# Binder variants against a Mesangiospermae Alba-like domain protein

The target is the DNA/RNA-binding protein Alba-like domain-containing protein from Mesangiospermae.

Target sequence: MEVITEGVNSLSIADSSPSNKKKNRIQVSNTKKPLFFYVNLAKRYMQQYNEVELSALGMAIATVVTIAEILKNNGLAVEKKIMTSTVDMREESGGRPVQKAKIEILLGKSEKFGELMAAAAAKDVLDNEEQS

Starting minibinder sequence: SPEEEVRRLEEELKRLFGEVGELYRAFRAGRGDPEEIQRRMDEIAARLQEAVLRLLRIAPREALRIFAELQPYFDRVEDQLEYVDRKVAEMRAQ

Co-folded model of the target and the binder:
């Protein structure tokens, strides 16, 4: 029924934001947010953009992997791509070169994503009715 | 064997977590040169990252399981490294 009316193209000009492209990217580094903060953010990005890219450097790699594993085990996400690399840091300021591991994980919505998110939303409504 | 190498790498991760912890405690106790402790912790962090990358290369499925199990230790090491980095920076800024 609903035909997607495509407009004209137009991805035009890059935003002047100094950060990289980030509408559906979560970078986990130097932050002390609880694990489920990231899990919930990833759910929102998958819902909004169909995909979410998780990235981390160094020790935060384990956190990104844990987020992805939770989403996959809950049936919400499928793993589309994992990339690993090494990033050189602190090459200038006279410090010695420091290499950090980097991971990037691309997750997409699973076939059950919509069903599972709808079930979670229904539960939230019931909980709110119970508390009022 | 790959299984043997995975086991060795997992044991190495645990050992390296302990080494960072020892340096952190020495730093907190005021024992030793703070900048030298920072340097040694950075070296151990580099070895941790190498082990992480090696595990991902040789056994990605097992690596994911291991990282999830050890996530609290990775988080603790990151906290310890950040603390030392911040304190050394504060000392230099005075």
């Amino acid at each position: 029924m609903e035909v997607i009316t495509e407009g004209v193209n137009s991805l035009s000009i890059a935003d002047s934001s100094p950060s990289n492209k980030k509408k559906n990217r979560i970078q986990v580094s130097n932050t002390k947010k609880p694990l489920f903060f990231y899990v919930n953010l990833a759910k929102r990005y998958m819902q909004q953009y169909n995909e979410v890219e998780l990235s981390a450097l160094g020790m935060a790699i384990a956190t990104v992997v844990t987020i992805a594993e939770i989403l996959k085990n809950n049936g919400l996400a499928v793993e589309k791509k994992i990339m690993t690399s090494t990033v050189d840091m602190r090459e200038e300021s006279g410090g010695r070169p420091v290499q950090k591991a980097k991971i990037e994980i691309l997750l997409g919505k699973s076939e059950k994503f919509g069903e599972l998110m709808a079930a979670a939303a229904a539960k939230d409504v019931l909980d709110n009715e119970e508390q009022s | 064997s790959p299984e043997e190498e995975v086991r060795r790498l997992e044991e190495e991760l645990k050992r390296l977590f302990g080494e960072v912890g020892e340096l952190y405690r020495a730093f907190r106790a005021g024992r030793g040169d703070p900048e030298e402790i920072q340097r040694r912790m950075d070296e151990i962090a580099a070895r941790l990252q190498e082990a992480v990358l090696r595990l991902l290369r040789i056994a990605p499925r097992e690596a994911l399981r291991i990282f999830a199990e050890l996530q609290p230790y990775f988080d603790r090491v990151e906290d310890q490294l950040e603390y030392v980095d911040r304190k050394v920076a504060e000392m230099r800024a005075q």

All structures here are predictions, and every change in binding is a computational estimate rather than a measurement.

## Helices 2 and 3 around target M59

Round 1 makes the replacement Q49Y in binder helix 2, and computed binding goes down. Q49 lies against target G58 and M59 and hydrogen bonds to the backbone of target A101. With tyrosine, the binder cannot be placed reliably, so its new contacts are unknown. The ring may be too bulky for this site. The starting sequence remains the working design.

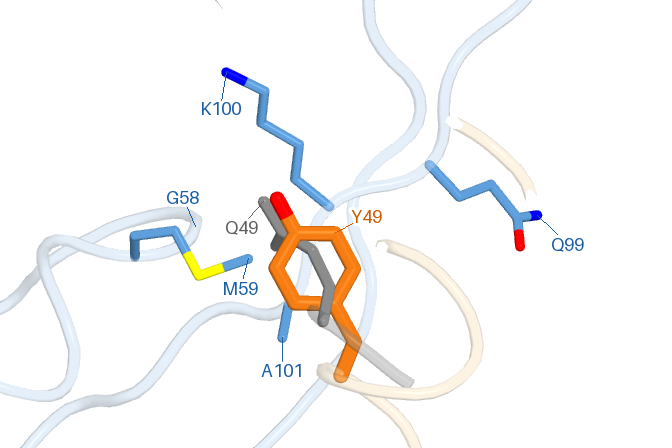
Binder Q49Y beside target G58, M59 and A101, with the old side chain in gray, the new one in orange and target residues in blue. Dashes in these pictures mark polar contacts in a single prediction; only those that persist from model to model count as bonds in the text.

Round 2 combines R39A, E78R and D79N, which together are predicted to be harmless but bring no gain. Position 39 in helix 2 makes no lasting contact in either form. In helix 3, R78 rests on target M59 as the glutamate did, while N79 trades a salt bridge with target K32 for a glancing touch. Binder Q71 also loses its hydrogen bond to target T63. Neither polar link appears essential, and the set is not kept.

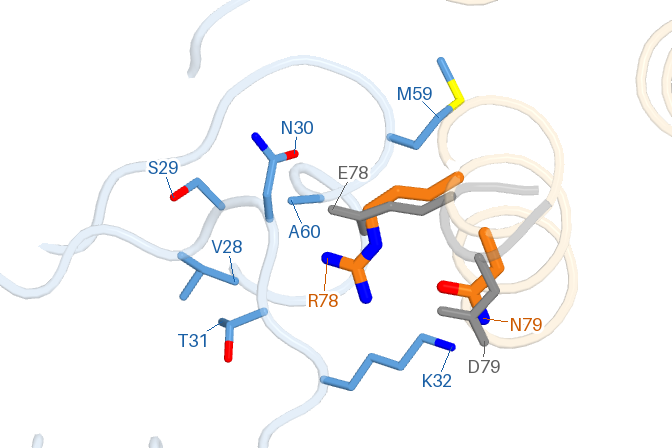
Binder E78R and D79N with target N30, T31, K32 and M59.

In round 3, V52I outperforms the working design in silico. The valine in helix 2 sits against target I61, whereas isoleucine lightly brushes both I61 and the strand residue A101. Its extra carbon may help fill the space between the target's helix and strand, although such light contacts make this a tentative explanation. I52 is carried forward.

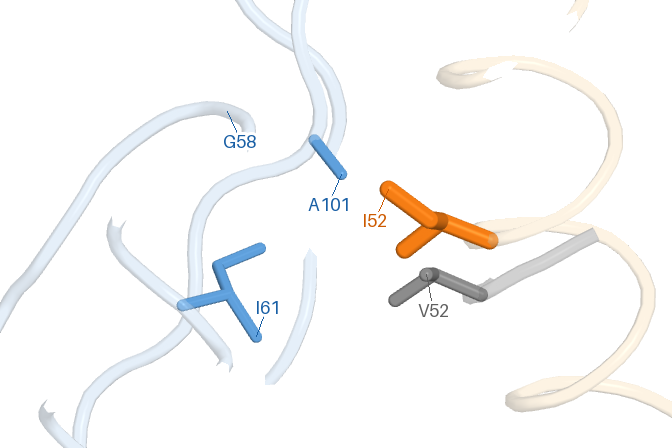
Binder V52I among target G58, I61 and A101.

Round 4 pairs E43Q with L48P, and the result is predicted to be severely damaging. Q43 gives up only a faint contact with target R96, and P48 still meets target M59 as the leucine did. The likelier cause lies within the binder, since proline lacks the backbone amide hydrogen that a helix relies on and could distort helix 2. Neither replacement is tested alone, and both are dropped.

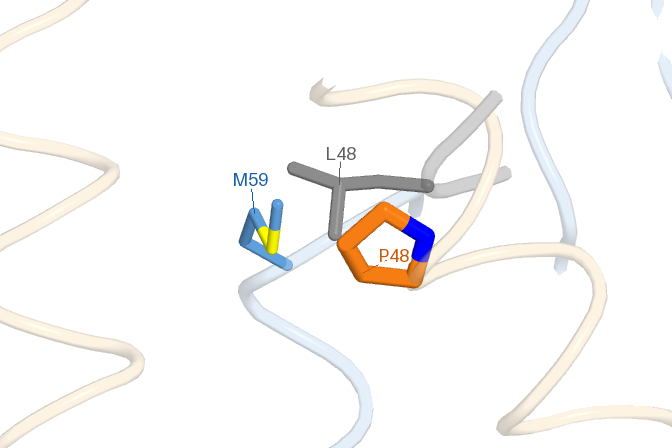
Binder L48P next to target M59.

Round 5 tries E78S, which is predicted to be tolerated, with binding about level. Serine keeps this helix 3 position in contact with target M59, suggesting that neither the length nor the charge of glutamate is required. The hydrogen bond from binder Q71 to target T63 again disappears without evident cost. The working design retains E78.

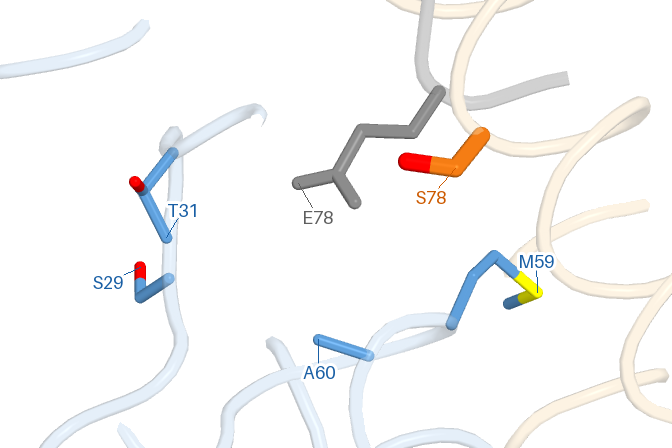
Binder E78S with target S29, T31, M59 and A60.

Round 6 puts E78K at the same position, and this is expected to hurt. Lysine reaches target A60 as well as M59, while binder F67 leaves target I61 and binder Q71 loses its bond to target T63. Positive charge alone is a doubtful explanation, because arginine is tolerated here within the round 2 combination. The contacts leave the cause unclear, and lysine is not adopted.

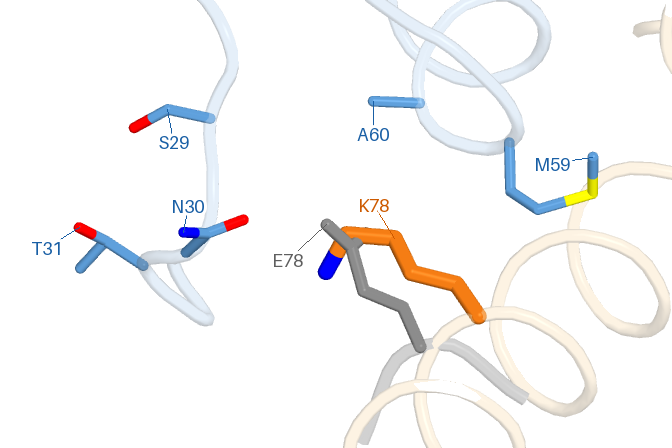
Binder E78K with target S29, N30, T31, M59 and A60.

## The nonpolar surface along target I61, A62 and V65

With I52L in round 7, computed binding falls. Leucine exchanges the light contacts with target I61 and A101 for a graze of G58, and the binder settles differently. Binder D42 gains a salt bridge with target R96, but binder F67 and Q71 come away from target I61 and A62, respectively. Leucine and isoleucine are the same size, so the position of the branch probably matters. I52 stays.

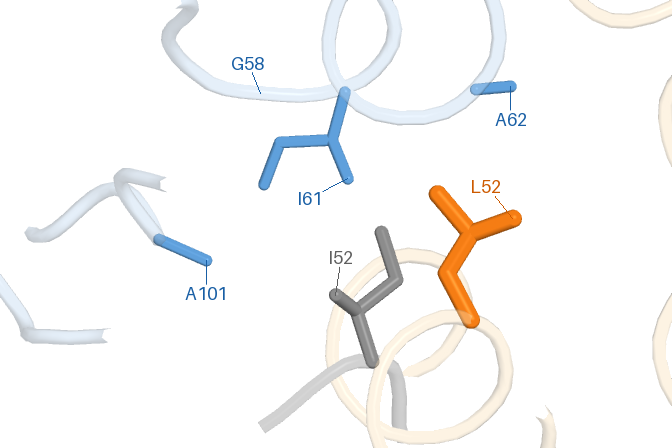
Binder I52L among target G58, I61, A62 and A101.

Round 8 makes L64I in helix 3, and the variant underperforms in silico. L64 leans on target V65, a good nonpolar partner, whereas I64 lies against the charged target residue E69. Binder F67 also loses touch with target I61. Branching nearer the backbone may steer the side chain away from the hydrophobic part of the target helix, and the working design keeps leucine.

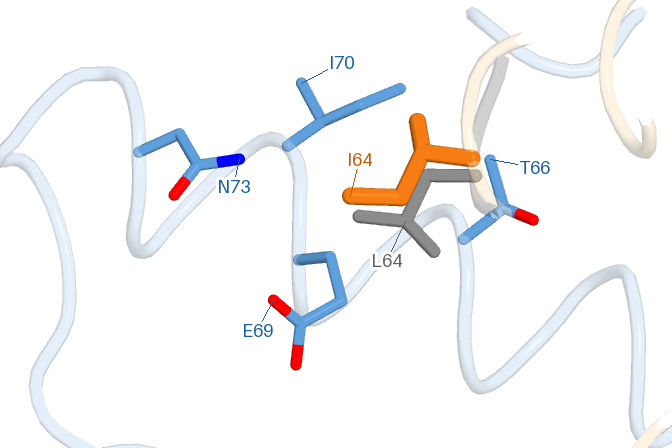
Binder L64I near target T66, E69, I70 and N73, with the old binder overlaid on the new pose.

Round 9 brings A45V and L56Y into helix 2, a pair predicted to be harmful. V45 firms up a faint contact with target M59. Where L56 met target T84, Y56 reaches V65, E69, I82 and I103 and hydrogen bonds to E69. The binder repositions, separating its L53 from target A101 and its L64 from target V65. The added bulk may disturb more useful packing than it supplies, though the two effects cannot be separated. Both are set aside.

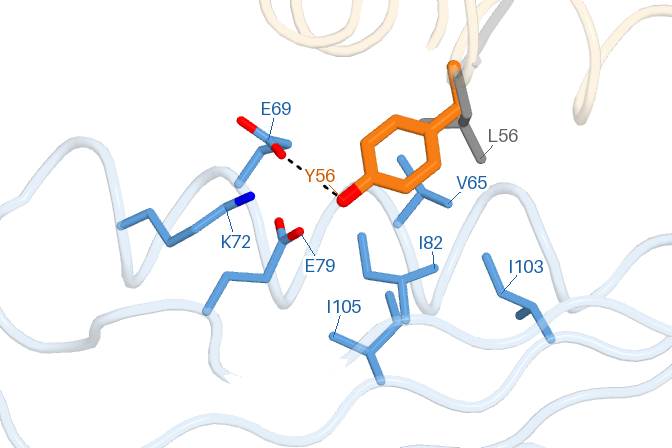
Binder L56Y near target V65, E69, I82 and I103, with the old binder superimposed on the new pose.

F67I, in round 10, leaves computed binding essentially unchanged. The phenylalanine in helix 3 covers target I61 and A62, and isoleucine covers A62 and V65, a little further along the same helix. One nonpolar contact seems to stand in for another, so an aromatic ring looks optional here. With nothing gained, F67 remains.

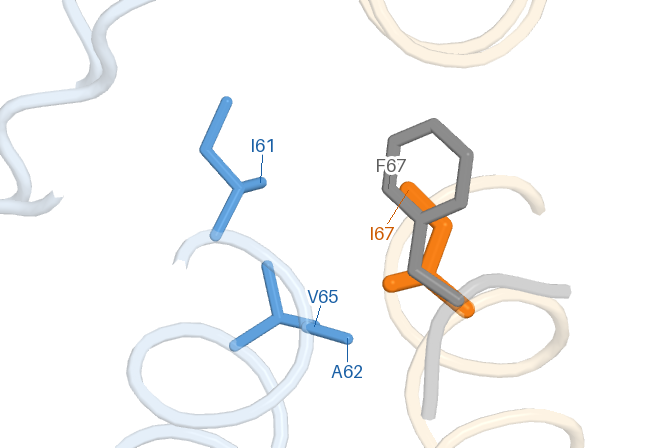
Binder F67I against target I61, A62 and V65.

## Polar contacts at target T63 and A101

Round 11 combines I52V with Q71T, and computed binding drops sharply. V52 keeps a slight touch on target I61 but not on A101. In helix 3, Q71 lay against target A62 and hydrogen bonded to T63, while the shorter threonine holds on to neither, and the binder moves. Undoing round 3 probably explains part of the loss, and its size suggests that T71 adds to it. Neither replacement is kept.

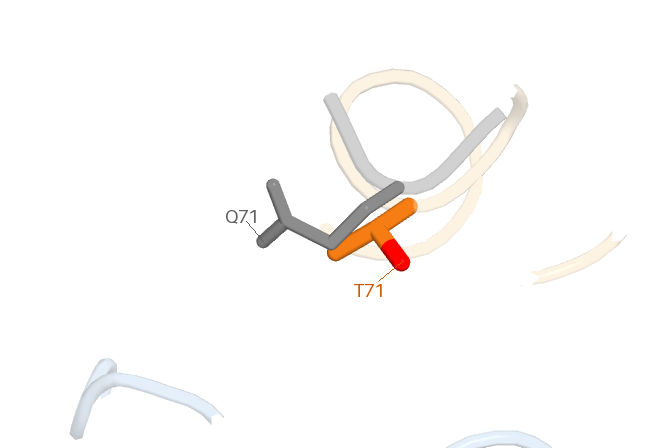
Binder Q71T, with the old binder overlaid on the new pose and no target residue near enough to draw.

In round 12, D42T, Q71M and E78F together are expected to hurt. T42 loses a marginal contact with target S93. M71 meets target L35, A62 and T66 but lacks the hydrogen bond to T63, and F78 touches target N30 as well as M59. Binder Q49 also loses its bond to the backbone of target A101. The extra packing apparently fails to offset what is disturbed, but no single replacement can be blamed. The working design is unchanged.

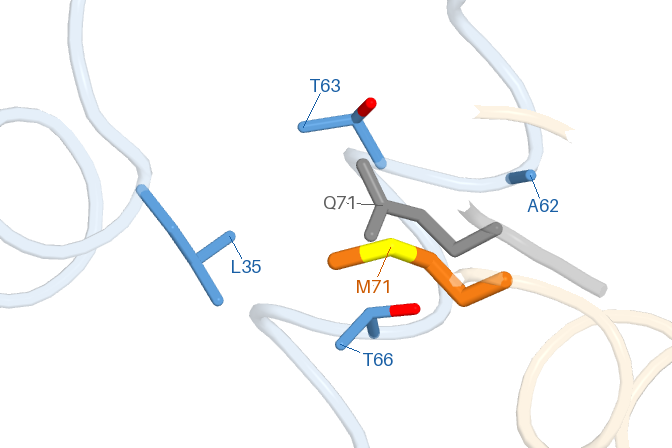
Binder Q71M with target L35, A62, T63 and T66.

Round 13 tests Q49T alone, and it is predicted to be highly damaging. In the working design, Q49 lies along target K100 and hydrogen bonds to the backbone of A101. Threonine touches A101 but makes neither of those interactions, and the binder changes position, losing the bond from its Q71 to target T63. A short side chain branched near the backbone seems poorly matched to this strand, and Q49 is retained.

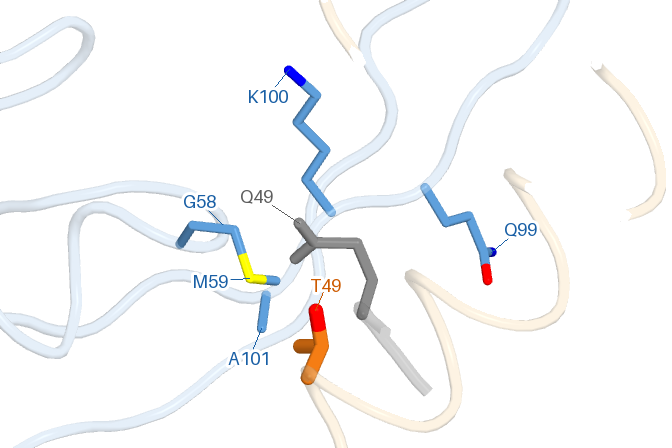
Binder Q49T with target G58, M59, Q99, K100 and A101.

Round 14 repeats Q49Y, now alongside I52, and it again underperforms in silico. Here the ring spreads over target G58, M59, K100 and A101, without glutamine's hydrogen bond to the backbone. The binder is displaced, and its F67 parts from target I61. Making room for tyrosine plausibly costs more than the broader contact returns, so it is left out.

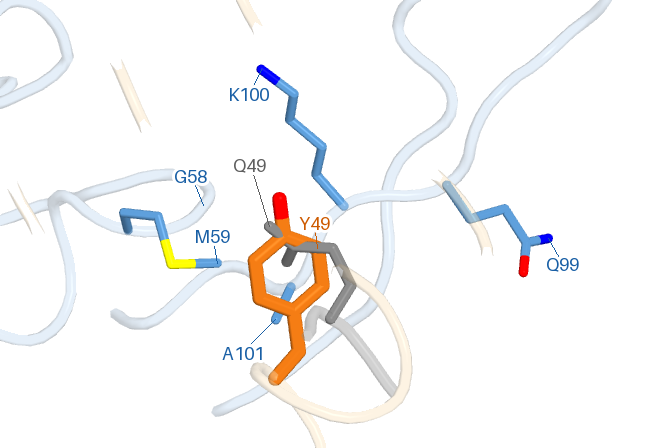
Binder Q49Y with target G58, M59, Q99, K100 and A101.

## Helix 3 over target M59, A62 and T63

Round 15 introduces D75S, which is predicted to be advantageous. D75 forms a salt bridge with target K32 in the starting model, but in the working design it only skims target T63. Serine has no persistent partner, and binder L48 loses contact with target M59, so the contacts do not explain the gain. One possibility is that serine avoids the cost of partly burying an unpaired charge. S75 joins the working design.

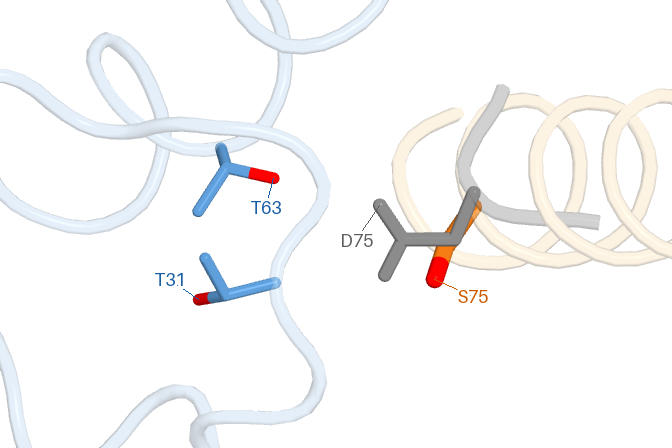
Binder D75S near target T31 and T63.

Round 16 changes its neighbour, F74V, and this is expected to hurt a great deal. Valine still touches target M59 and A62, the partners of the phenylalanine, but offers them much less surface. The binder reseats itself, and its L53 loses target T86 while its R61 loses a salt bridge with target E79. The large ring probably sets how helix 3 rests on the target. F74 is retained.

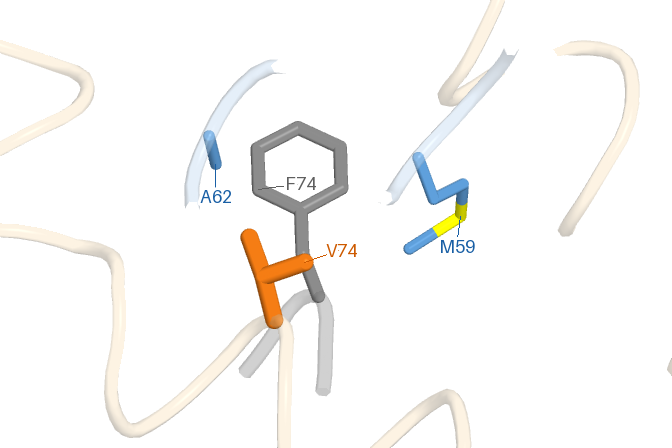
Binder F74V against target M59 and A62.

## Charged and polar sites at target K100, K72 and N30

Round 17 makes E10A, Q49D and R61G, and computed binding goes up. Position 10 in helix 1 has no stable target contact before or after. D49 loses the hydrogen bond to the target A101 backbone but stays against K100, whose charge it complements. G61 in helix 3 gives up the salt bridge with target E79, yet also removes a positive charge close to target K72. Binder L48 and I52 gain contact with target M59, and binder L53 with target K100. Better charge matching is a reasonable inference, but the credit belongs to the set, and all three are carried forward.

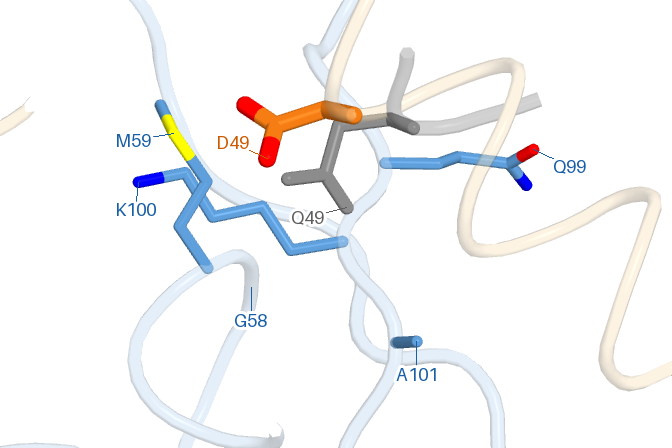
Binder Q49D with target G58, M59, Q99, K100 and A101.

In round 18, R57Q with D79Q is predicted to be helpful. Position 57 in helix 2 has no regular target partner as either residue. D79 in helix 3 only brushes target N30, whereas the longer glutamine hydrogen bonds to the backbone of that loop residue. Binder I52, Q71 and S75 also settle against target G58, T63 and N30, respectively. The new bond may contribute, though an effect of removing the arginine's charge cannot be excluded. Both replacements are kept.

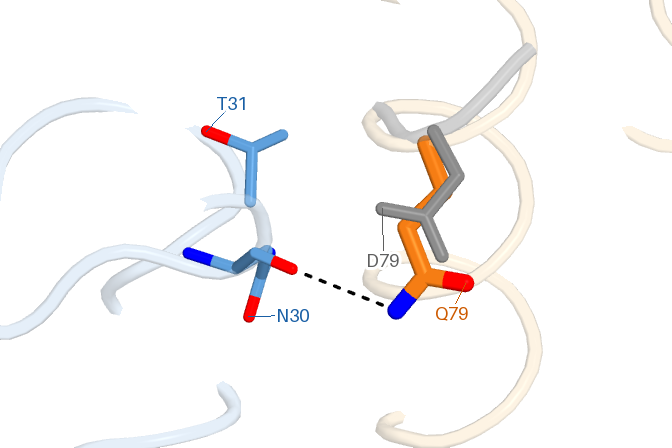
Binder D79Q beside target N30 and T31.

## The whole interface

The best design overall carries E10A, Q49D, V52I, R57Q, R61G, D75S and D79Q. It far outperforms the starting design in silico, and its interface is predicted with confidence.

Final sequence: SPEEEVRRLAEELKRLFGEVGELYRAFRAGRGDPEEIQRRMDEIAARLDEAILRLLQIAPGEALRIFAELQPYFSRVEQQLEYVDRKVAEMRAQ

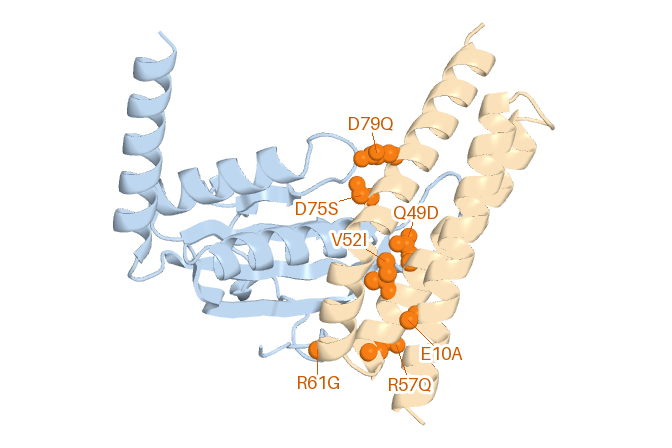
The final complex, with the target in pale blue, the binder in pale orange and side chains that differ from the start as orange spheres.

The predictions favor a binder that lays two helices over the target's nonpolar stretch from G58 to A62. Binder L48, I52, F74 and V77 gather around target M59, while F67 covers target I61 and A62 and L53 rests on the target's strands. The clearest preferences are a large ring over valine at position 74, isoleucine over valine or leucine at 52, and leucine over isoleucine at 64. Position 67 accepts either phenylalanine or isoleucine.

Around that core, the predictions favor polar side chains matched to their partners. In the final model, binder D49 forms a salt bridge with target K100, Q71 hydrogen bonds to target T63, and Q79 bonds to the backbone of target N30. Support for these three, and for removing the arginine at binder position 61, comes only from combined replacements. Serine is preferred to aspartate at 75, and position 78 does about equally well with glutamate or serine.

The predictions argue against tyrosine or threonine at binder position 49 and lysine at 78. They also disfavor the combinations that put proline at 48, enlarge 45 and 56, or replace the glutamine at 71. Several variants with wider side-chain contacts have lower computed binding, so this target appears to reward close fit and suitable charge more than added bulk.